How does a small protein grip a surface of strands and loops where oily side chains lie beside charged ones? It must cover the oily patches while giving new partners to any polar groups it takes away from water. That is the problem posed by this cupin type-2 domain-containing protein from unclassified Candidatus Rokubacteria.

The target sequence: MPIASLFDGQAPGSIIVSRKKDYPVVTFDGSSERWTVLGAGLFQGKIRAVVSTLGARSRGVTTEKVVIKPGQMKLFYVLQGKVVLHYNGDRHVLETGDSALLDGGTPHGWENLGGKQAAALWVILG

The starting design, a 67-residue minibinder: MNYRNLTLDELVEYAAENLRVEGPDAPNGGISDEDLFRLLVDMFGAPVESDEEYQAALARFKADRAQ

Folding the sequences together gives this model.
């Protein structure tokens, strides 16, 4: 008996297809950062993912916040531009195609010091 | 904007004032309030001391969004 069939819609092995026109977009007053939300939460909260764009000479909305409690893993992947990833007081310059896997519970953030919009994928596991 | 260690209550208040969500199915653009709040908590790194605290904050977030 395939127990997965008892959870139609969110069962293991399911696919959730999202189309570009249907993604939710999250913005914050006073910031150039935009989150395009990719199917996050549809896997029972196990994965959250956004494509984030960040305007020229801008810092991300969550840059360098101190988080001591739950560690969670994040993947950061640069889709466009050259950015600085801040992690635990260090700076990491990353270019298009570069990536980092980091502990989301450690202070981190990112910024775009360039003159054009940057974009990155954030994937959050846990 | 200076983000300090936001509590869940502060995150809820920040979201009520500043958060915008757009998409084909406004107001949430096809994302549930539960998933949106989890995303905010995870991205801002707001500490969660207990499930009771989290559920209370989520309820306030949902109430603010329902207006």
């Amino acid at each position: 008996m395939p127990i997965a069939s008892l959870f139609d819609g969110q069962a293991p092995g399911s696919i959730i297809v999202s189309r570009k026109k249907d993604y939710p977009v999250v913005t914050f007053d006073g910031s150039s950062e935009r989150w395009t939300v990719l199917g996050a939460g549809l896997f029972q909260g196990k994965i959250r993912a956004v494509v984030s764009t960040l305007g020229a000479r801008s810092r991300g909305v969550t840059t360098e916040k101190v988080v001591i409690k739950p560690g969670q893993m994040k993947l950061f992947y640069v889709l466009q531009g050259k950015v600085v990833l801040h992690y635990n007081g260090d700076r990491h310059v990353l270019e298009t195609g570069d990536s980092a896997l980091l502990d989301g519970g450690t202070p981190h953030g990112w910024e775009n010091l360039g003159g054009k919009q940057a974009a990155a994928l954030w994937v959050i596991l846990g | 904007m200076n983000y300090r260690n936001l509590t869940l209550d502060e995150l809820v208040e920040y979201a009520a004032e500043n958060l915008r969500v757009e998409g084909p199915d406004a107001p949430n653009g096809g994302i549930s309030d539960e998933d949106l709040f989890r995303l905010l908590v995870d991205m801002f790194g707001a500490p969660v001391e207990s499930d009771e605290e989290y559920q209370a904050a989520l309820a306030r977030f949902k109430a603010d969004r329902a207006q």

All structures here are computed, as is every verdict on whether binding rises, falls or holds; nothing is measured. Each mutation is made in the binder and compared with the reference, the best design so far.

At the outset, the binder's short strand pairs with the target's backbone at V25 and T27. Its second helix lays L39, L40, M43 and F44 on a hydrophobic patch around the target's W35.

What does E22->K do in the binder's strand? Predicted binding is unchanged. Either residue makes a backbone hydrogen bond with the target's V25, which may be why reversing the side chain's charge matters little.

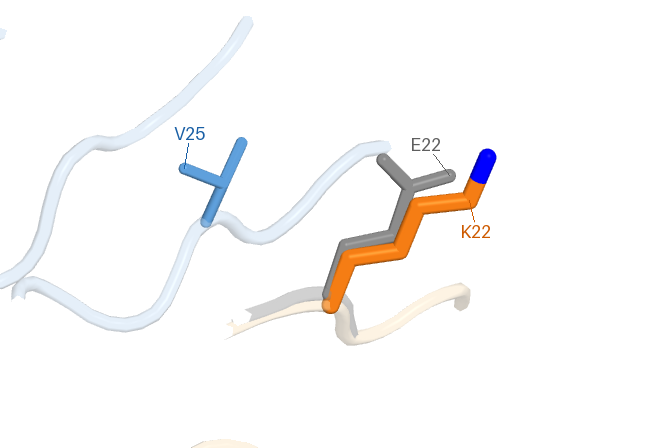
E22->K by the target's V25, with the old side chain gray, the new one orange and target residues blue. Throughout, dashed lines are the polar contacts of just the one model drawn; the discussion ignores those that don't recur across predictions.

What about V21->W, next door? The mutant is a poorer predicted binder. Valine only grazes the target's P24, V25 and V26, while tryptophan rests against P24 and V26. The added contact may not repay the loss of a compact residue that favors strands.

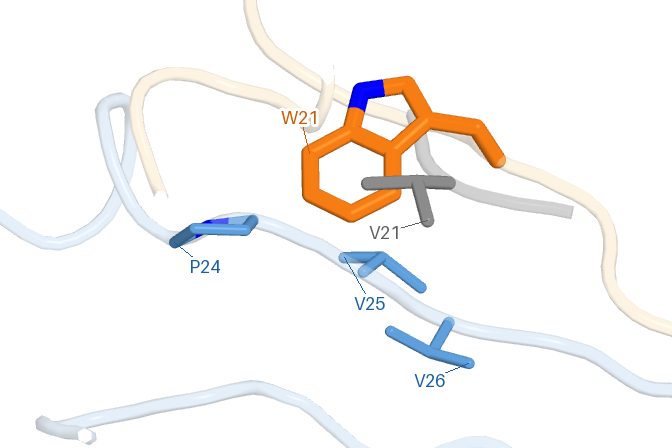
V21->W with the target's P24, V25 and V26.

Does N2->H matter, near the binder's N-terminus? Predicted affinity stays about level. Asparagine only brushes the target's K65 and histidine finds no lasting partner, so this position seems to contribute little.

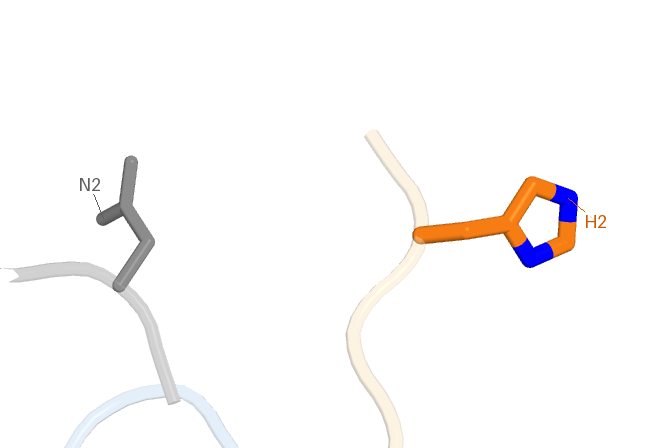
N2->H, with the old binder laid onto the new pose and no target residue close enough to draw.

How does E22->T fare? It is expected to be a stronger binder and becomes the reference. The backbone bond to the target's V25 remains, and the one new contact, the binder's R38 nearing the target's like-charged R48, does not explain the gain. Threonine, branched at its beta carbon, may steady the strand better than glutamate or lysine.

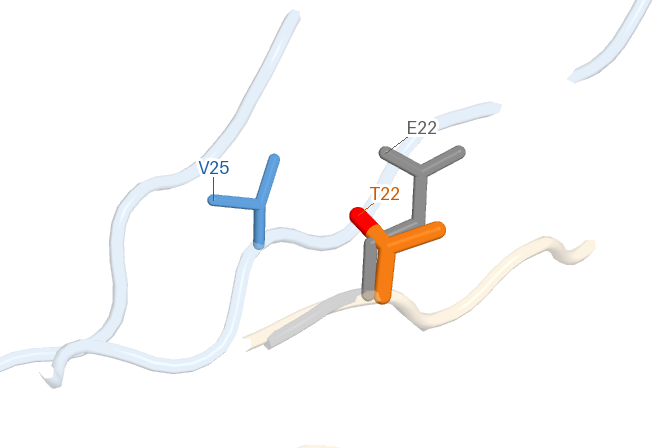
E22->T beside the target's V25.

What happens with L19->H, at the start of the strand? Predicted affinity is far lower. Both side chains lie against the target's F28, but the binder's N18 no longer packs against the target's D29, and its I31 leaves the target's A40. Polar histidine is probably a poor substitute for leucine against an aromatic ring.

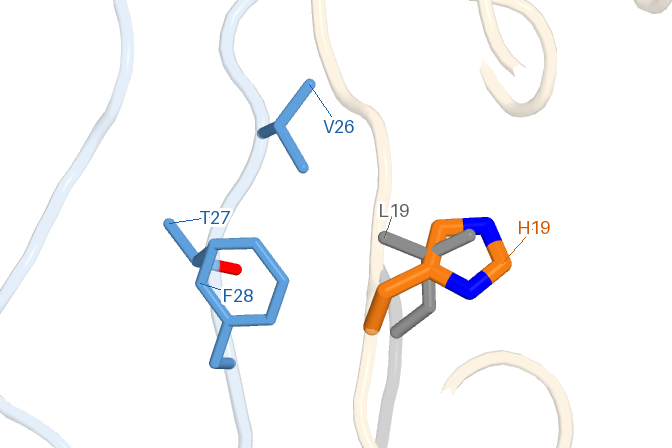
L19->H with the target's V26, T27 and F28.

And L6->A, in the N-terminal loop? The mutant comes out behind in the prediction. Neither residue holds a contact with the target, so the interface offers no explanation. Leucine may support the binder's own fold.

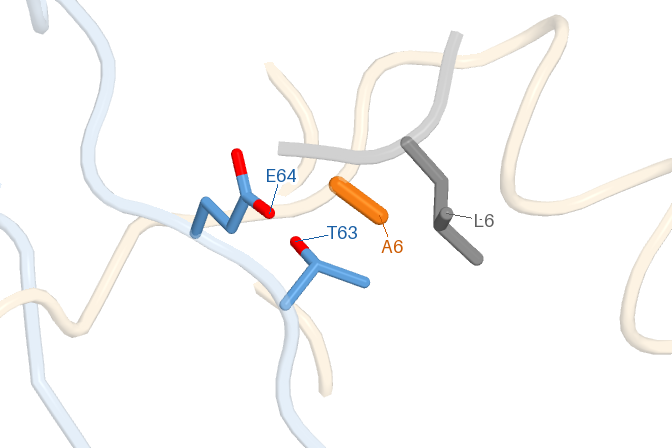
L6->A near the target's T63 and E64.

What comes of L36->F, in the second helix? It is expected to be a much weaker binder. Phenylalanine presses on the target's V26, which leucine merely skims, but the binder's L40 loses the target's F28. The ring may push neighboring side chains out of place.

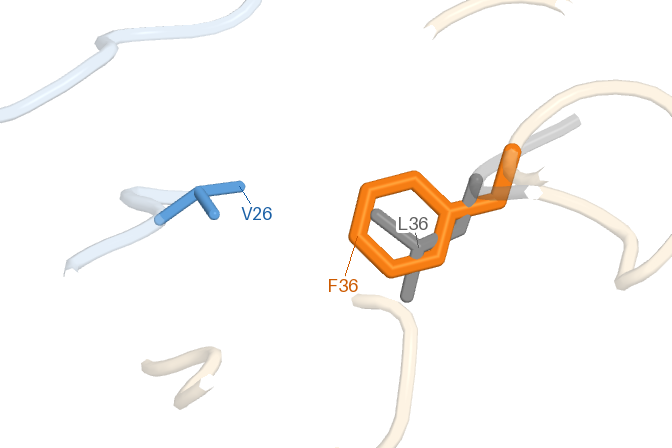
L36->F beside the target's V26.

How does I31->K behave, in the loop after the strand? Predicted binding is reduced. Isoleucine sits against the target's P24 and A40, whereas lysine keeps no stable contact. A charged tip likely prefers water to this nonpolar spot.

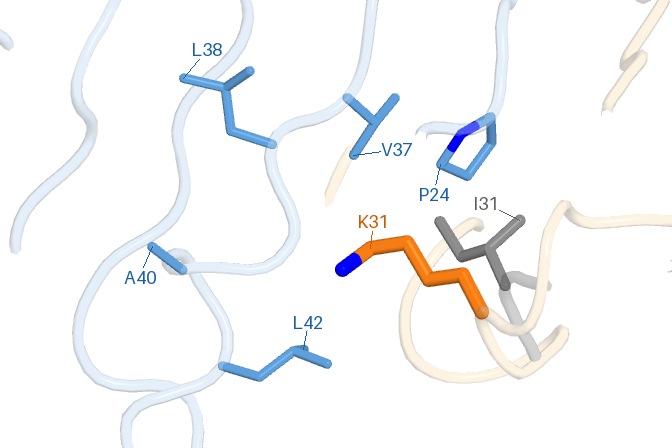
I31->K with the target's P24, V37 and A40.

What is the effect of R20->G, in the strand? This is a poorer predicted binder. Backbone bonding to the target's T27 survives, but the salt bridge to the target's D29 goes. Glycine may also loosen the strand.

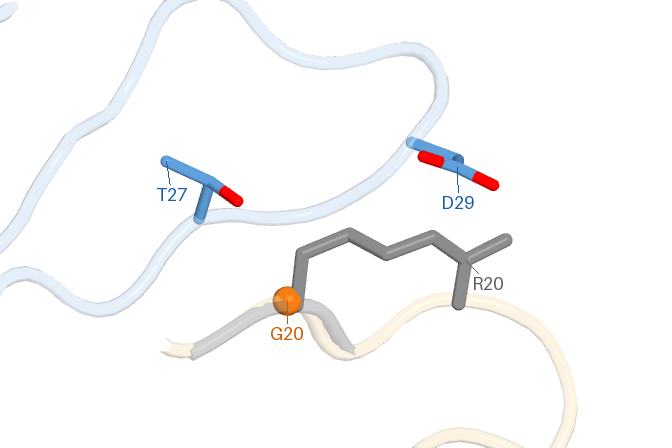
R20->G with the target's T27 and D29.

Does N5->G change things in the N-terminal loop? Predicted binding is essentially unchanged, and the reference stays. Asparagine's packing against the target's K65 gives way to a backbone hydrogen bond with the target's E64, perhaps an even trade.

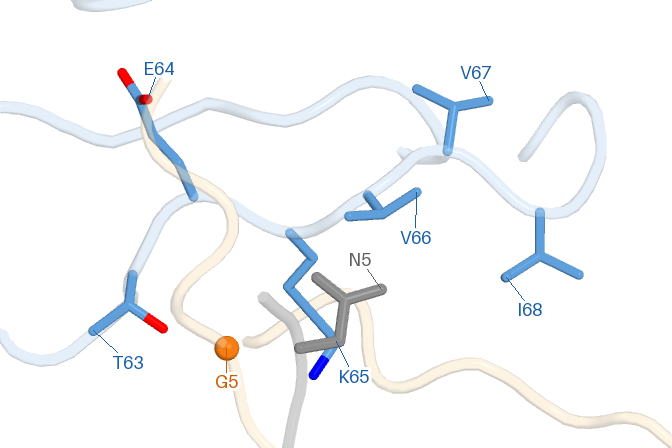
N5->G by the target loop from T63 to I68.

What about G30->V, in the loop after the strand? Predicted affinity is lower. Neither residue engages the target steadily, so the cause is unclear. The loop may need backbone angles that glycine reaches easily and valine does not.

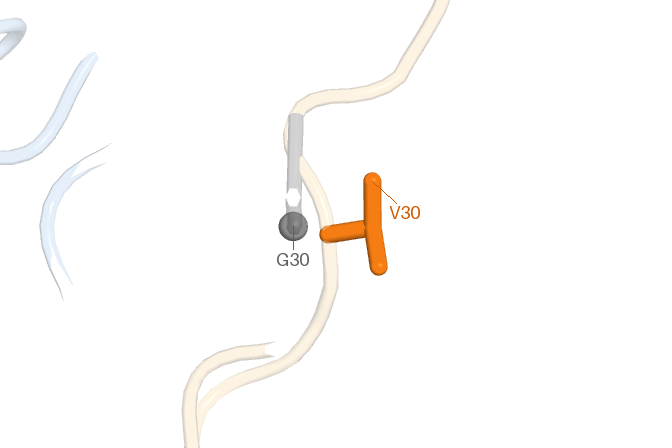
G30->V, with no target residue close enough to draw.

How does N18->E do, at the end of the first helix? It comes out behind in the prediction. Like asparagine, glutamate packs against the target's D29 and keeps the backbone bond to it, but it brings a negative charge that probably repels that aspartate. The binder's D42 also loses its hydrogen bond to the target's K74.

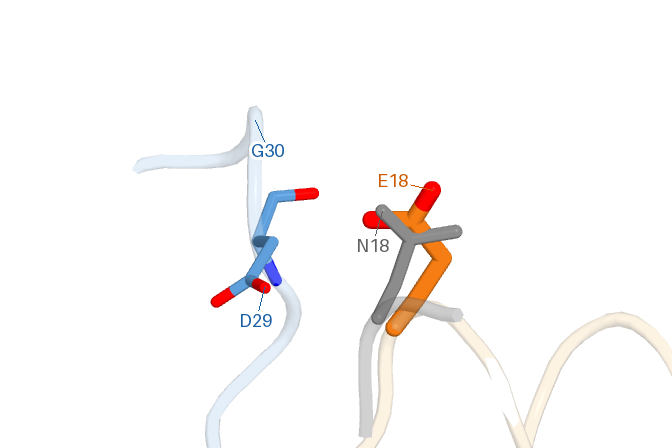
N18->E with the target's D29 and G30.

And N18->F, at the same position? The mutant is expected to be a weaker binder. The ring adds packing on the target's F28 and preserves the contacts with D29. With no charge involved, the loss suggests that asparagine itself suits this junction of helix and strand.

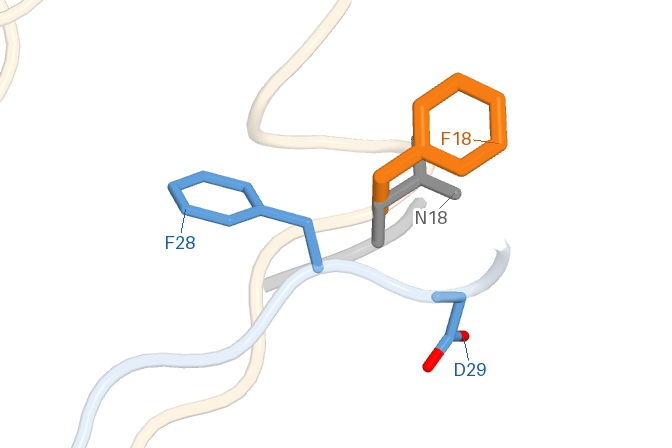
N18->F with the target's F28 and D29.

What does N18->I give? Predicted binding is sharply reduced. Isoleucine touches the target's F28 and D29 much as phenylalanine does, so those contacts do not explain the larger drop. The junction may need a backbone shape that asparagine adopts readily and a beta-branched residue resists most.

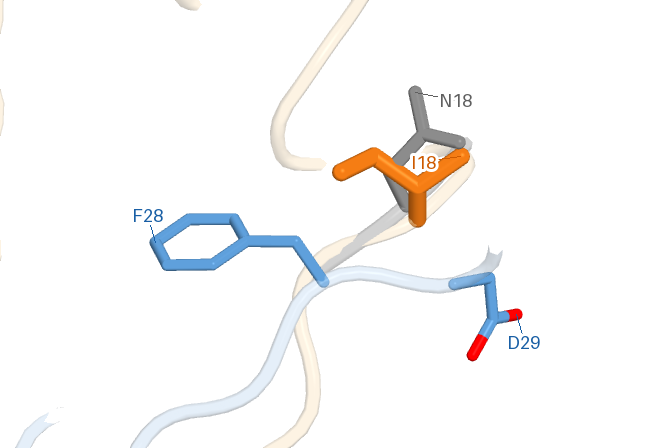
N18->I with the target's F28 and D29.

How does N5->R turn out? Predicted affinity is lower. Arginine spreads over the target's E64, K65 and V66, where asparagine meets only K65, yet it forms no salt bridge. Pinning down a long, flexible side chain may cost more than that contact returns.

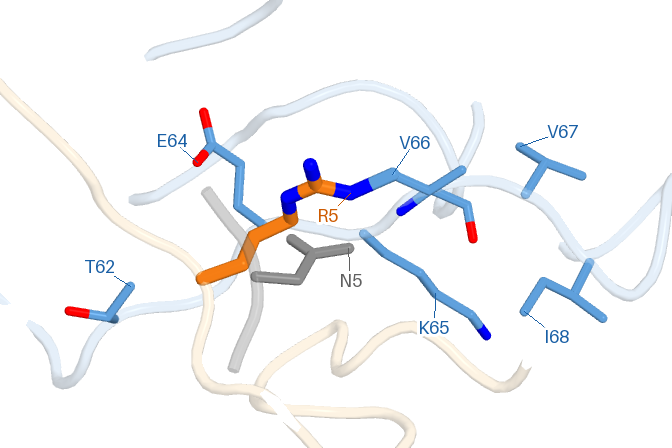
N5->R along the target's E64, K65 and V66.

What about N5->M? It is a poorer predicted binder. Methionine gives up asparagine's packing and only grazes the target's K65 and V66. Taken with arginine and glycine, this suggests that the position prefers small residues.

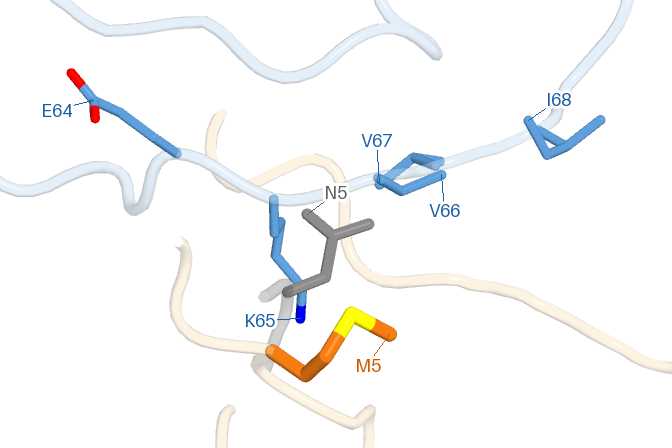
N5->M near the target's K65 and V66.

What does L39->W do in the second helix? Predicted binding is reduced. Both residues meet the target's W35 and V50, but tryptophan gives up V37 and reaches toward R48, A49 and I124. Leucine probably matches the shape of this patch better.

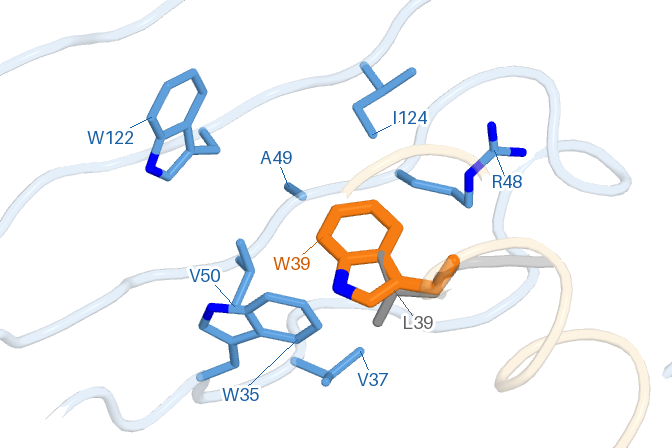
L39->W among the target's W35, V37, R48, V50 and I124.

How does I31->W compare with the reference? It comes out behind in the prediction. Tryptophan keeps the target's P24 and A40 and adds V37, so lost contact is not the cause. Together with lysine, it suggests that this loop position needs a nonpolar side chain of moderate size.

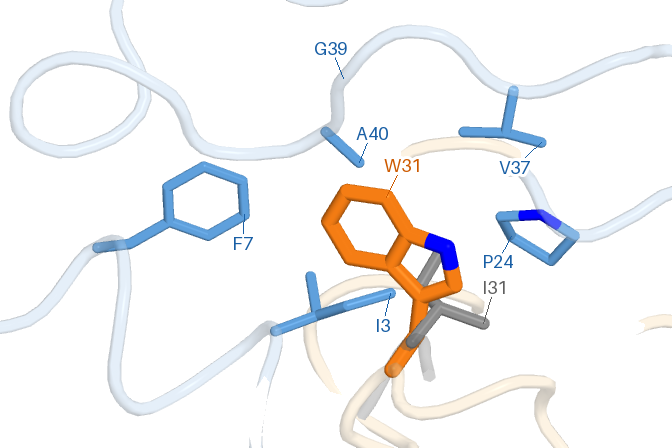
I31->W with the target's P24, V37 and A40.

What happens with Y3->R, in the N-terminal loop? Predicted affinity is far higher, and this mutant becomes the reference. Tyrosine lies across the target's T63, E64 and K65, while arginine only brushes E64, with no salt bridge. Elsewhere, the binder's P24 gains the target's Y23, its D35 gains the target's A40, and its I31 shifts from A40 to V37. The binder may settle better without the ring, or benefit from a positive charge near E64, but the contacts do not clearly account for so large a gain.

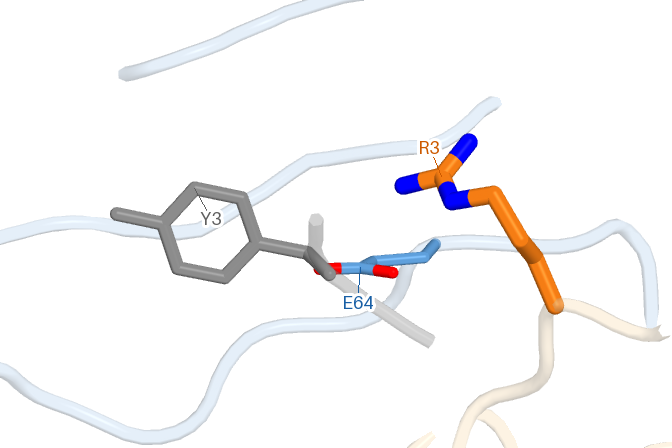
Y3->R by the target's E64, with the old binder laid onto the new pose.

The best design overall carries Y3->R + E22->T. It is a far better predicted binder than the start, and its modelled interface is confident.

Its sequence: MNRRNLTLDELVEYAAENLRVTGPDAPNGGISDEDLFRLLVDMFGAPVESDEEYQAALARFKADRAQ

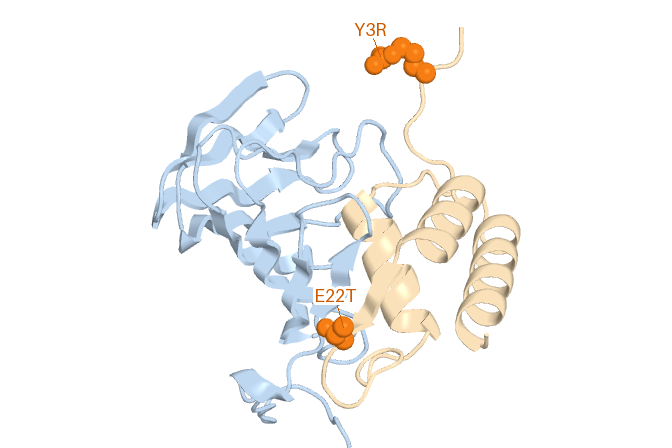
The final complex, with the target pale blue, the binder pale orange and the changed side chains as orange spheres.

So what does this target want from a binder? The predictions favor backbone pairing from binder positions 18, 20 and 22 to the target's D29, T27 and V25. Asparagine does best at 18, arginine at 20 supplies a salt bridge to D29, and threonine is preferred at 22.

They also favor well-fitted hydrophobic side chains: L19 on the target's F28, I31 on the target's P24 and V37, and L39 on the target's W35, V37 and V50. The binder's Y14, L40, M43 and F44 extend that cover, while its D42 bonds to the target's R48, Q72 and K74, though none of these was varied. Away from the main contacts, the predictions prefer arginine to tyrosine at binder position 3 and favor keeping L6 and G30.

The changes they disfavor in the binder are large rings at 21, 31, 36 or 39, polar or charged replacements at 19 or 31, long side chains at 5, and an acidic or hydrophobic residue at 18. On this surface, touching more of the target often goes with weaker predicted binding.